Side-chain variation in a minibinder modelled against an IraD/Gp25-like protein

The target is an IraD/Gp25-like domain-containing protein from Pseudomonadota, possibly represented here by a single domain. The site considered combines a helical face with a neighbouring strand.

Target sequence: MPASVGINRQVGRPLTGWEHVEQSIAVILTTPIGSRVMRREFGSEVPALIDRPMTNRVILAVYAATANALRRWEPRFRLTRCQLQQASLTGELSIALFGTYYPSGHLGDFTPDRSEMTSVVSLGRAA

Starting sequence of the 64-residue minibinder: SPIEGSAMDLYYDKDGNIIRIFLVPLSEAGKLVEATFDYPASVDGEDAVFDATERELELVRAAD

Predicted structure:
Amino acid sequence: MPASVGINRQVGRPLTGWEHVEQSIAVILTTPIGSRVMRREFGSEVPALIDRPMTNRVILAVYAATANALRRWEPRFRLTRCQLQQASLTGELSIALFGTYYPSGHLGDFTPDRSEMTSVVSLGRAA
Amino acid sequence: SPIEGSAMDLYYDKDGNIIRIFLVPLSEAGKLVEATFDYPASVDGEDAVFDATERELELVRAAD
Repeated sequence: MPASVGINRQVGRPLTGWEHVEQSIAVILTTPIGSRVMRREFGSEVPALIDRPMTNRVILAVYAATANALRRWEPRFRLTRCQLQQASLTGELSIALFGTYYPSGHLGDFTPDRSEMTSVVSLGRAA
Repeated sequence: SPIEGSAMDLYYDKDGNIIRIFLVPLSEAGKLVEATFDYPASVDGEDAVFDATERELELVRAAD
């Protein structure tokens, strides 16, 4: 069986492999914890943190919240490095994520596909 | 910008537990400040990262 398959919400075609993981990562990081009726623990603290002024403490908390959420909710991706980025003109925040992709990690199979994968998730504008 | 120059690296043992968080704290004038701490072997890796949101990150900063 191939890795899990999802549906790309923008184009309606099947997502497979890494594309599905990237979509999952973006959803996890941009969903406030408590915002889903059927799964109130799902998501991350990241949306609430980036509403605050981006002090050193808030920035470090964003890193911790990112690691915690992905470790809990996306077993196919093991985060090894992340870095916040801010567009100088617009103030748009994004986070660059580096990690190991485990195509069957959701089944407990941690045979990696590649040593490092990269994804960048837009988080919105800092307050 | 307080965002420039910051990053987080995570290191894992063979069982998937986080054994080290390497933080590049924000610095003035582009200086890089490095801090590292280890979690105890008996601590759940996810719980240890949760503790790092405020408490462990302050310890990492103070170790400079």

Binding has not been measured; every structure and outcome described here is a computational prediction.

The target's helical face runs from Asn56 to Arg71, and the strand beside it from Arg78 to Gln86. In the starting design, the binder's first strand pairs with this target strand and also reaches target Tyr63. The binder's N-terminal loop and second strand both meet target Ile59. Each step makes one swap in the current lead, meaning the best-ranked design up to that point.

1. The first step puts aspartate in place of Phe50, a residue of the binder's helix that only grazes target Asn68. The swap is predicted to be tolerated, and the starting design remains the current lead. Asp50 forms a hydrogen bond to Asn68 and the binder changes its seating, but the new bond apparently brings no net gain in this arrangement.

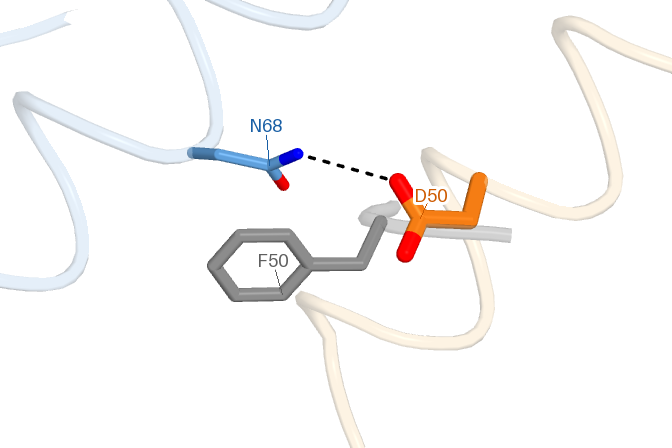
Aspartate in place of binder Phe50, with the old side chain in gray, the new one in orange and target Asn68 in blue. In every panel, a dashed line is a polar contact in that particular model; only those that persist from model to model count as bonds in the text.

2. Glutamate is tried in place of Arg61, which lies late in the binder's helix and brushes target Arg57. The charge reversal is predicted to be neutral and is not kept. Glu61 is just as marginal a neighbour of Arg57, probably too peripheral for its charge to matter. Elsewhere, binder Ile3 gains contact with target Leu93, and the backbone of binder Glu4 hydrogen-bonds to target Gln83.

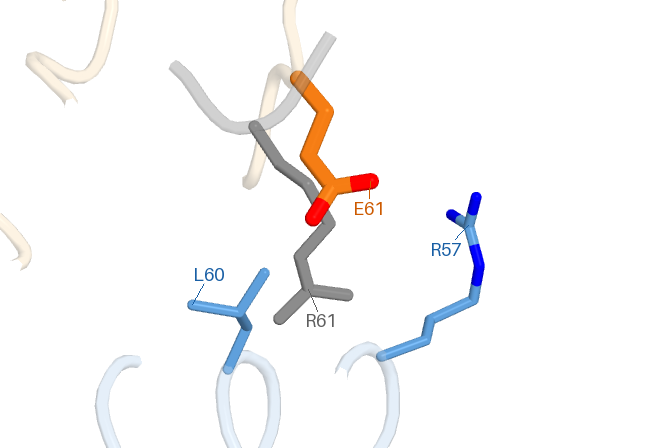
Glutamate in place of binder Arg61 near target Arg57 and Leu60, with the old binder laid onto the new pose.

3. Phenylalanine goes in place of Glu56, a residue of the binder's helix with no consistent target contact. This is predicted to be strongly advantageous, and the variant becomes the current lead. Phe56 rests against target Leu60, while binder Glu46, Val49 and Leu57 now meet target Asn68, Ala64 and Asn56, respectively. Binder Leu26 loses target Ile59. A nonpolar ring suits a leucine surface better than a carboxylate does, and it plausibly helps settle the whole helix onto the target.

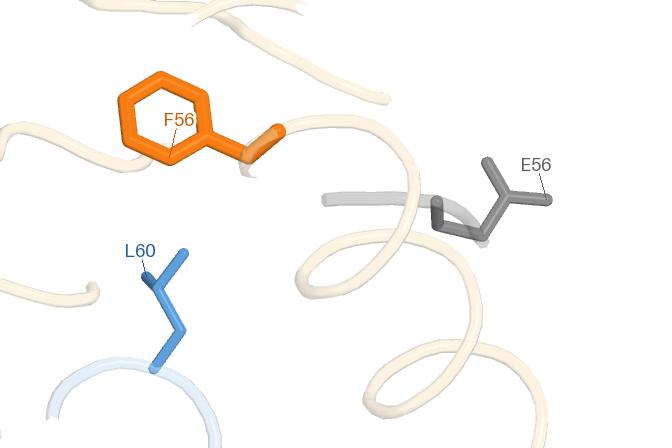
Phenylalanine in place of binder Glu56 beside target Leu60, with the old binder laid onto the new pose.

4. In the binder's first strand, asparagine is put in place of Leu10, which lies against target Leu79 and Thr80 and pairs with the Thr80 backbone. The predicted effect is severely damaging, so leucine stays. The variant cannot be placed reliably on the target. Since asparagine offers the same backbone groups, the likely cause is the loss of nonpolar side-chain packing.

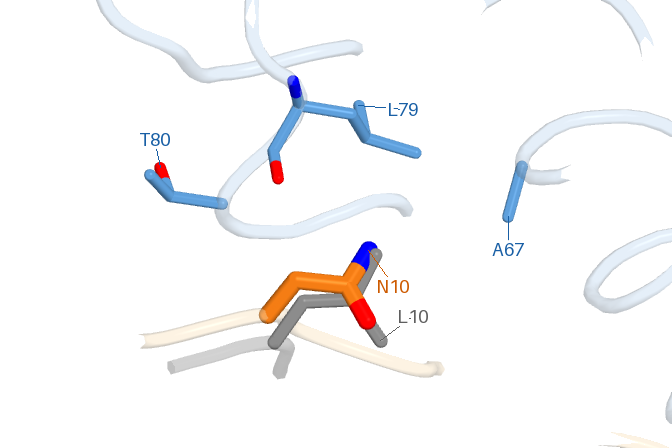
Asparagine in place of binder Leu10, overlaid on the earlier pose with target Ala67, Leu79 and Thr80.

5. Arginine is tried in place of binder Phe56, the ring that covers target Leu60. The swap is predicted to be damaging and is dropped. Arg56 contacts target Asn68 instead, and the binder moves: its Leu32 reaches target Arg81, and its Val43 reaches target Asn56 and Leu60. Binder Ser6 loses its hydrogen bond to target Tyr63, and binder Glu46 and Val49 leave target Asn68 and Ala64. A charged side chain seems unable to hold the helix over Leu60.

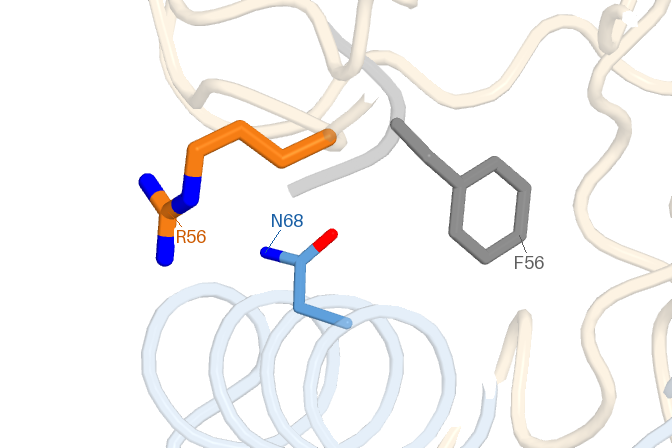
Arginine in place of binder Phe56 beside target Asn68, with the old binder laid onto the new pose.

6. Tryptophan goes in place of Met8, which sits in the binder's first strand, touches target Tyr63 and Cys82, and pairs with the Cys82 backbone. It is predicted to be highly damaging, and the current lead stands. No dependable complex emerges. The rigid indole may not fit a space to which the slender, flexible methionine can adapt.

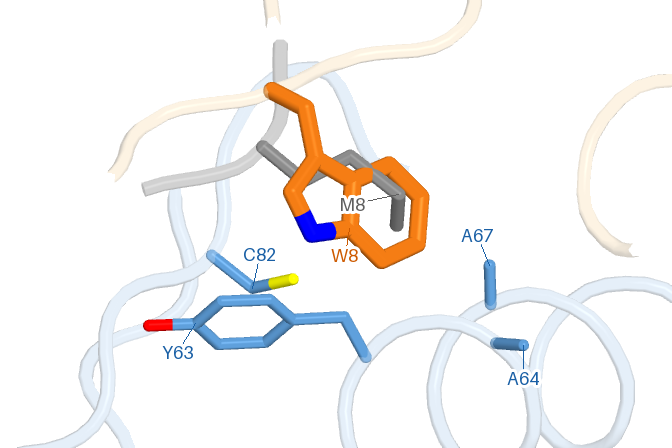
Tryptophan in place of binder Met8, overlaid on the earlier pose with target Tyr63, Ala64, Ala67 and Cys82.

7. A binder loop receives tryptophan in place of Gly16, which lightly touches target Arg71 and Arg78. Glycine is retained, because the swap is predicted to be very damaging. The binder's position becomes uncertain. The slight original contacts do not explain this, although the loop may need glycine's backbone freedom or lack room for a large ring.

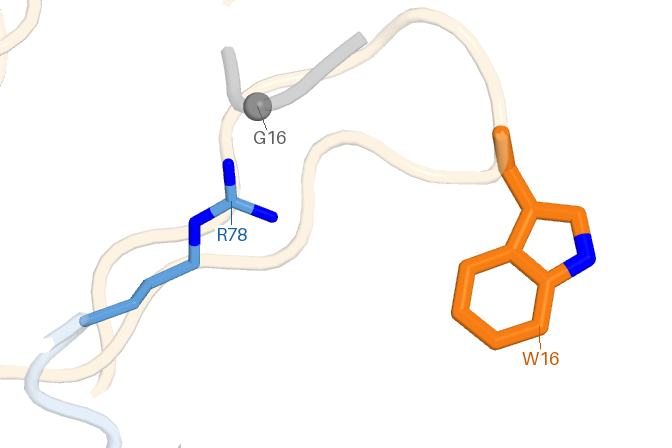
Tryptophan in place of binder Gly16, overlaid on the earlier pose with target Arg78.

8. Asparagine is put in place of Ile3, in the binder's N-terminal loop, where isoleucine nestles among target Met54, Ile59, Leu84 and Gln85. The change is predicted to be tolerated, without displacing the current lead. Asn3 makes only glancing contact with target Ile59, Leu84 and Gln86, which suggests that the design depends little on close packing here.

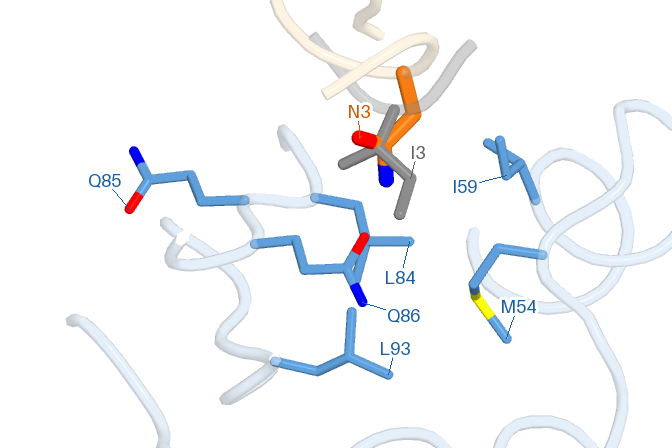
Asparagine in place of binder Ile3, among target Met54, Ile59, Leu84, Gln85, Gln86 and Leu93.

9. Aspartate is tried in place of binder Leu10, the strand residue facing target Leu79 and Thr80. This swap is predicted to be severely damaging and is discarded. The model finds no credible placement for the variant. Burying a carboxylate where leucine sat would probably strip it of water without adequate compensation.

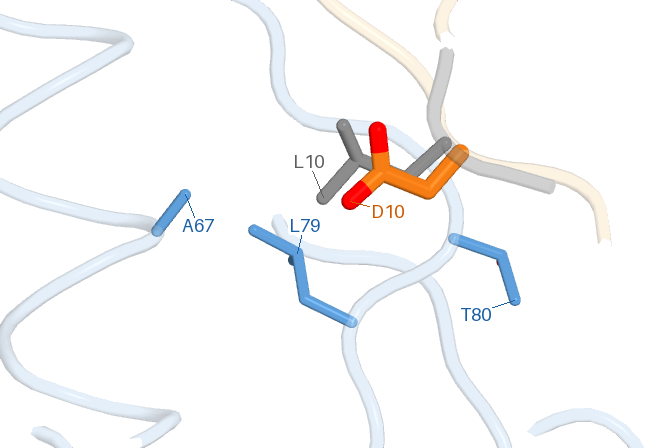
Aspartate in place of binder Leu10, overlaid on the earlier pose with target Ala67, Leu79 and Thr80.

10. The binder's helix takes tryptophan in place of Phe56, the partner of target Leu60. The larger ring is predicted to be damaging, so phenylalanine remains. Trp56 still touches Leu60 and also reaches target Asn56, but binder Val49 loses contact with target Ala67. The extra bulk may prevent the rest of the helix from lying as closely.

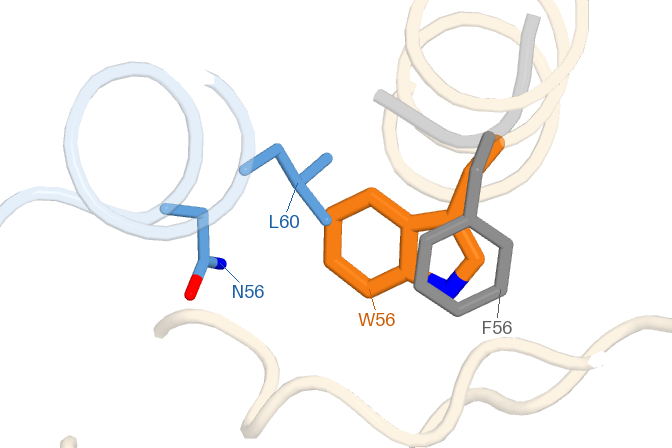
Tryptophan in place of binder Phe56, with target Asn56 and Leu60.

11. Asparagine goes in place of binder Phe50, which in the current lead leans on target Ala64. The swap is predicted to be advantageous and is carried forward with Phe56. Asn50 hydrogen-bonds to target Asn68, plausibly a better match for this polar spot. Aspartate also bonds to Asn68 in step 1, without benefit, but both the charge and the surrounding design differ, so their effects cannot be separated.

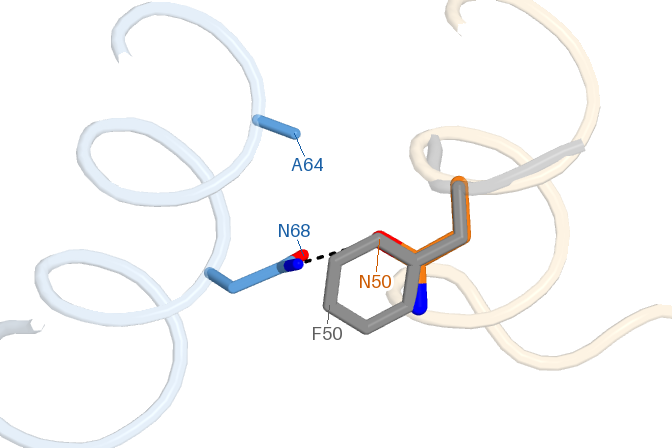
Asparagine in place of binder Phe50, with target Ala64 and Asn68.

12. This step puts aspartate in place of Ile18, a binder loop residue at the fringe of target Arg71. The result is predicted to be strongly damaging, and isoleucine stays. Although a salt bridge might have been expected, no reliable complex is obtained. The faint original contact offers little explanation; isoleucine may instead support the binder's own fold.

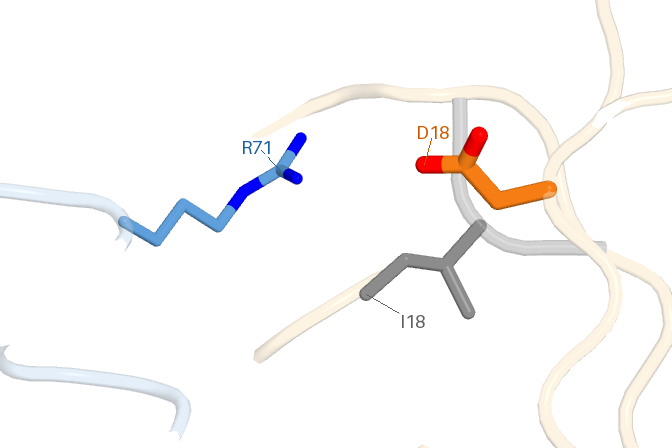
Aspartate in place of binder Ile18, overlaid on the earlier pose with target Arg71.

13. Methionine is tried in place of binder Ile3, which now contacts target Met54, Ile59, Leu84, Gln85 and Gln86. It is predicted to be tolerated, and the current lead is unchanged. Met3 keeps those neighbours and adds target Leu93. Together with step 8, this implies a permissive position where neither more nor less contact makes much difference.

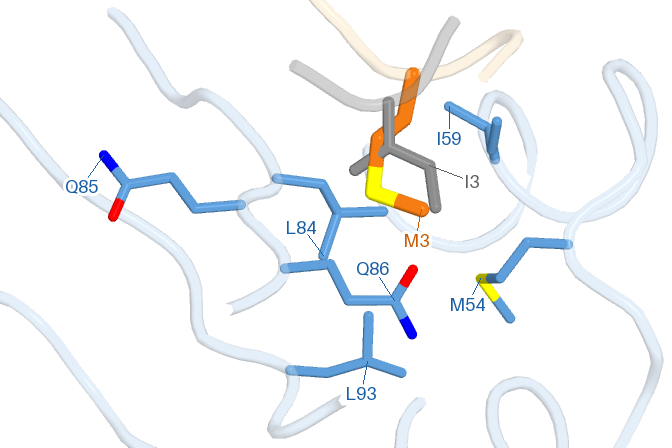
Methionine in place of binder Ile3, among target Met54, Ile59, Leu84, Gln85, Gln86 and Leu93.

14. Phenylalanine is put in place of Leu57, a residue of the binder's helix lying against target Asn56, Arg57 and Leu60. The predicted effect is neutral, and leucine is kept. Phe57 retains target Arg57 and Leu60 but not Asn56. Either hydrophobic side chain appears adequate to cover this end of the site.

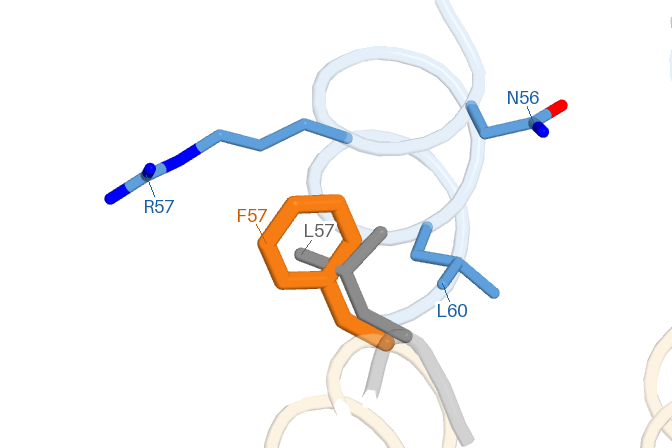
Phenylalanine in place of binder Leu57, with target Asn56, Arg57 and Leu60.

15. The binder's first strand receives glutamate in place of Tyr12, which lies along target Arg78 and Leu79 and hydrogen-bonds to the Leu79 backbone. The swap is predicted to be highly damaging and is set aside. With no trustworthy arrangement to inspect, the likely reading is that a negative charge near arginine cannot replace tyrosine's combination of a broad ring and a hydrogen-bonding hydroxyl.

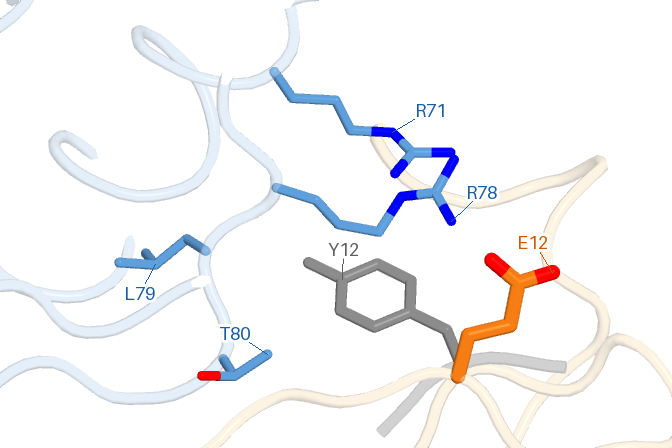
Glutamate in place of binder Tyr12, overlaid on the earlier pose with target Arg71, Arg78, Leu79 and Thr80.

16. Glutamine goes in place of binder Leu10, next to target Leu79 and Thr80. It is predicted to be severely damaging, leaving the current lead as it is. The variant has no well-defined position on the target. Glutamine is longer than asparagine, but extra reach evidently does not make an amide a substitute for leucine's hydrocarbon branch.

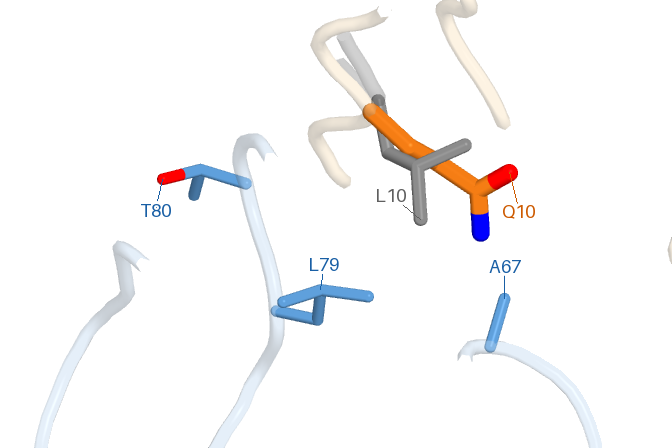
Glutamine in place of binder Leu10, overlaid on the earlier pose with target Ala67, Leu79 and Thr80.

17. Serine is tried in place of the same binder Leu10, with its contacts to target Leu79 and Thr80. This too is predicted to be very damaging and is not adopted. The complex is again uncertain. Small, large, neutral and charged polar replacements all fare alike, pointing to hydrophobic character as the probable requirement.

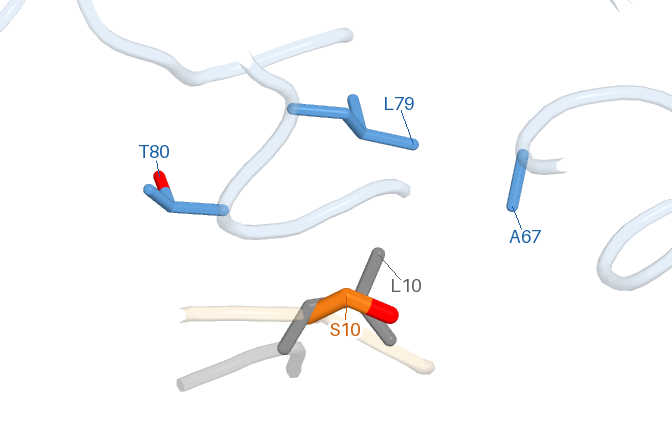
Serine in place of binder Leu10, overlaid on the earlier pose with target Ala67, Leu79 and Thr80.

18. Methionine is put in place of Pro25, which sits in the binder's second strand without any persistent target contact. Predicted to be advantageous, the swap joins Phe56 and Asn50 in the current lead. Met25 reaches target Asn56, Ile59 and Leu60, and the backbone of binder Leu26 hydrogen-bonds to target Asn56, although binder Glu46 loses a salt bridge with target Arg72. The flexible side chain probably covers more of the nonpolar patch, and removing proline may also relax the strand.

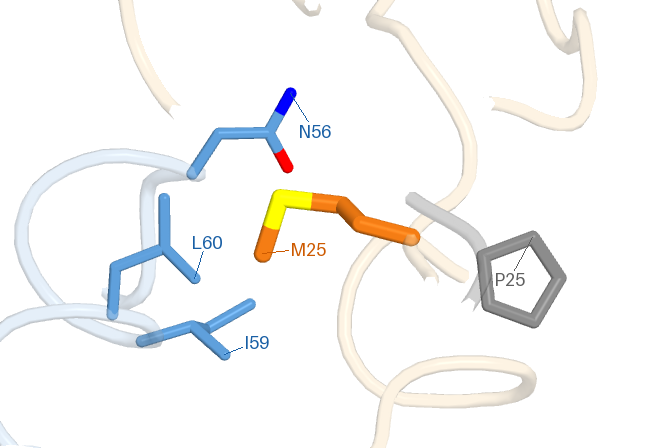
Methionine in place of binder Pro25, with target Asn56, Ile59 and Leu60.

19. Tryptophan goes in place of Leu23, a residue of the binder's second strand that just reaches target Leu60. The swap is predicted to be strongly damaging and is not kept. No convincing placement results. The marginal contact does not account for this, but a bulky ring could crowd the binder's core or its neighbours at the interface.

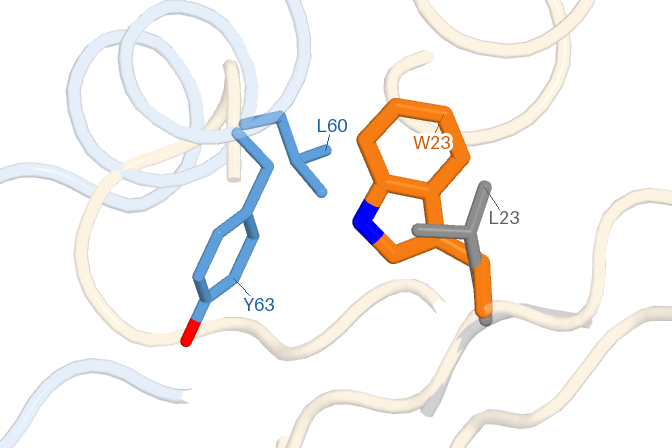
Tryptophan in place of binder Leu23, overlaid on the earlier pose with target Leu60 and Tyr63.

The best design overall is that of step 18, with methionine in place of Pro25, asparagine in place of Phe50 and phenylalanine in place of Glu56. It ranks far above the starting design, and its interface is predicted with confidence.

Final sequence: SPIEGSAMDLYYDKDGNIIRIFLVMLSEAGKLVEATFDYPASVDGEDAVNDATERFLELVRAAD

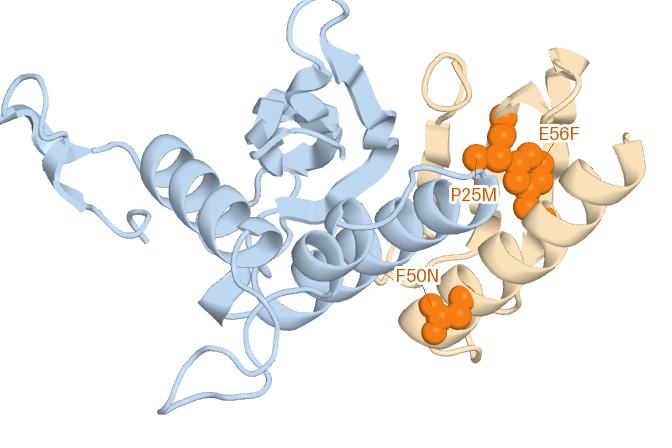
The whole final complex, with the target in pale blue, the binder in pale orange and the side chains that differ from the start as orange spheres.

The predictions favor a binder that pairs with the target's strand while covering the adjacent helix. Along the strand, binder Met8 and Leu10 form backbone hydrogen bonds with target Cys82 and Thr80. The preferred side chains are a flexible nonpolar one at binder position 8, leucine at 10 and tyrosine at 12. Binder Ser6 hydrogen-bonds to target Tyr63 and binder Asp9 forms a salt bridge with target Arg81, though no swap tests either.

On the helical face, the predictions favor hydrophobic cover of suitable size around target Ile59 and Leu60. This means phenylalanine at binder position 56, methionine at 25, and leucine or phenylalanine at 57, with asparagine at 50 as a polar partner for target Asn68. Binder positions 3 and 61 accept the alternatives tried. The changes to avoid in the binder are polar residues at 10, acidic residues at 12 or 18, charged residues at 56, and the bulk of tryptophan at 8, 16, 23 or 56.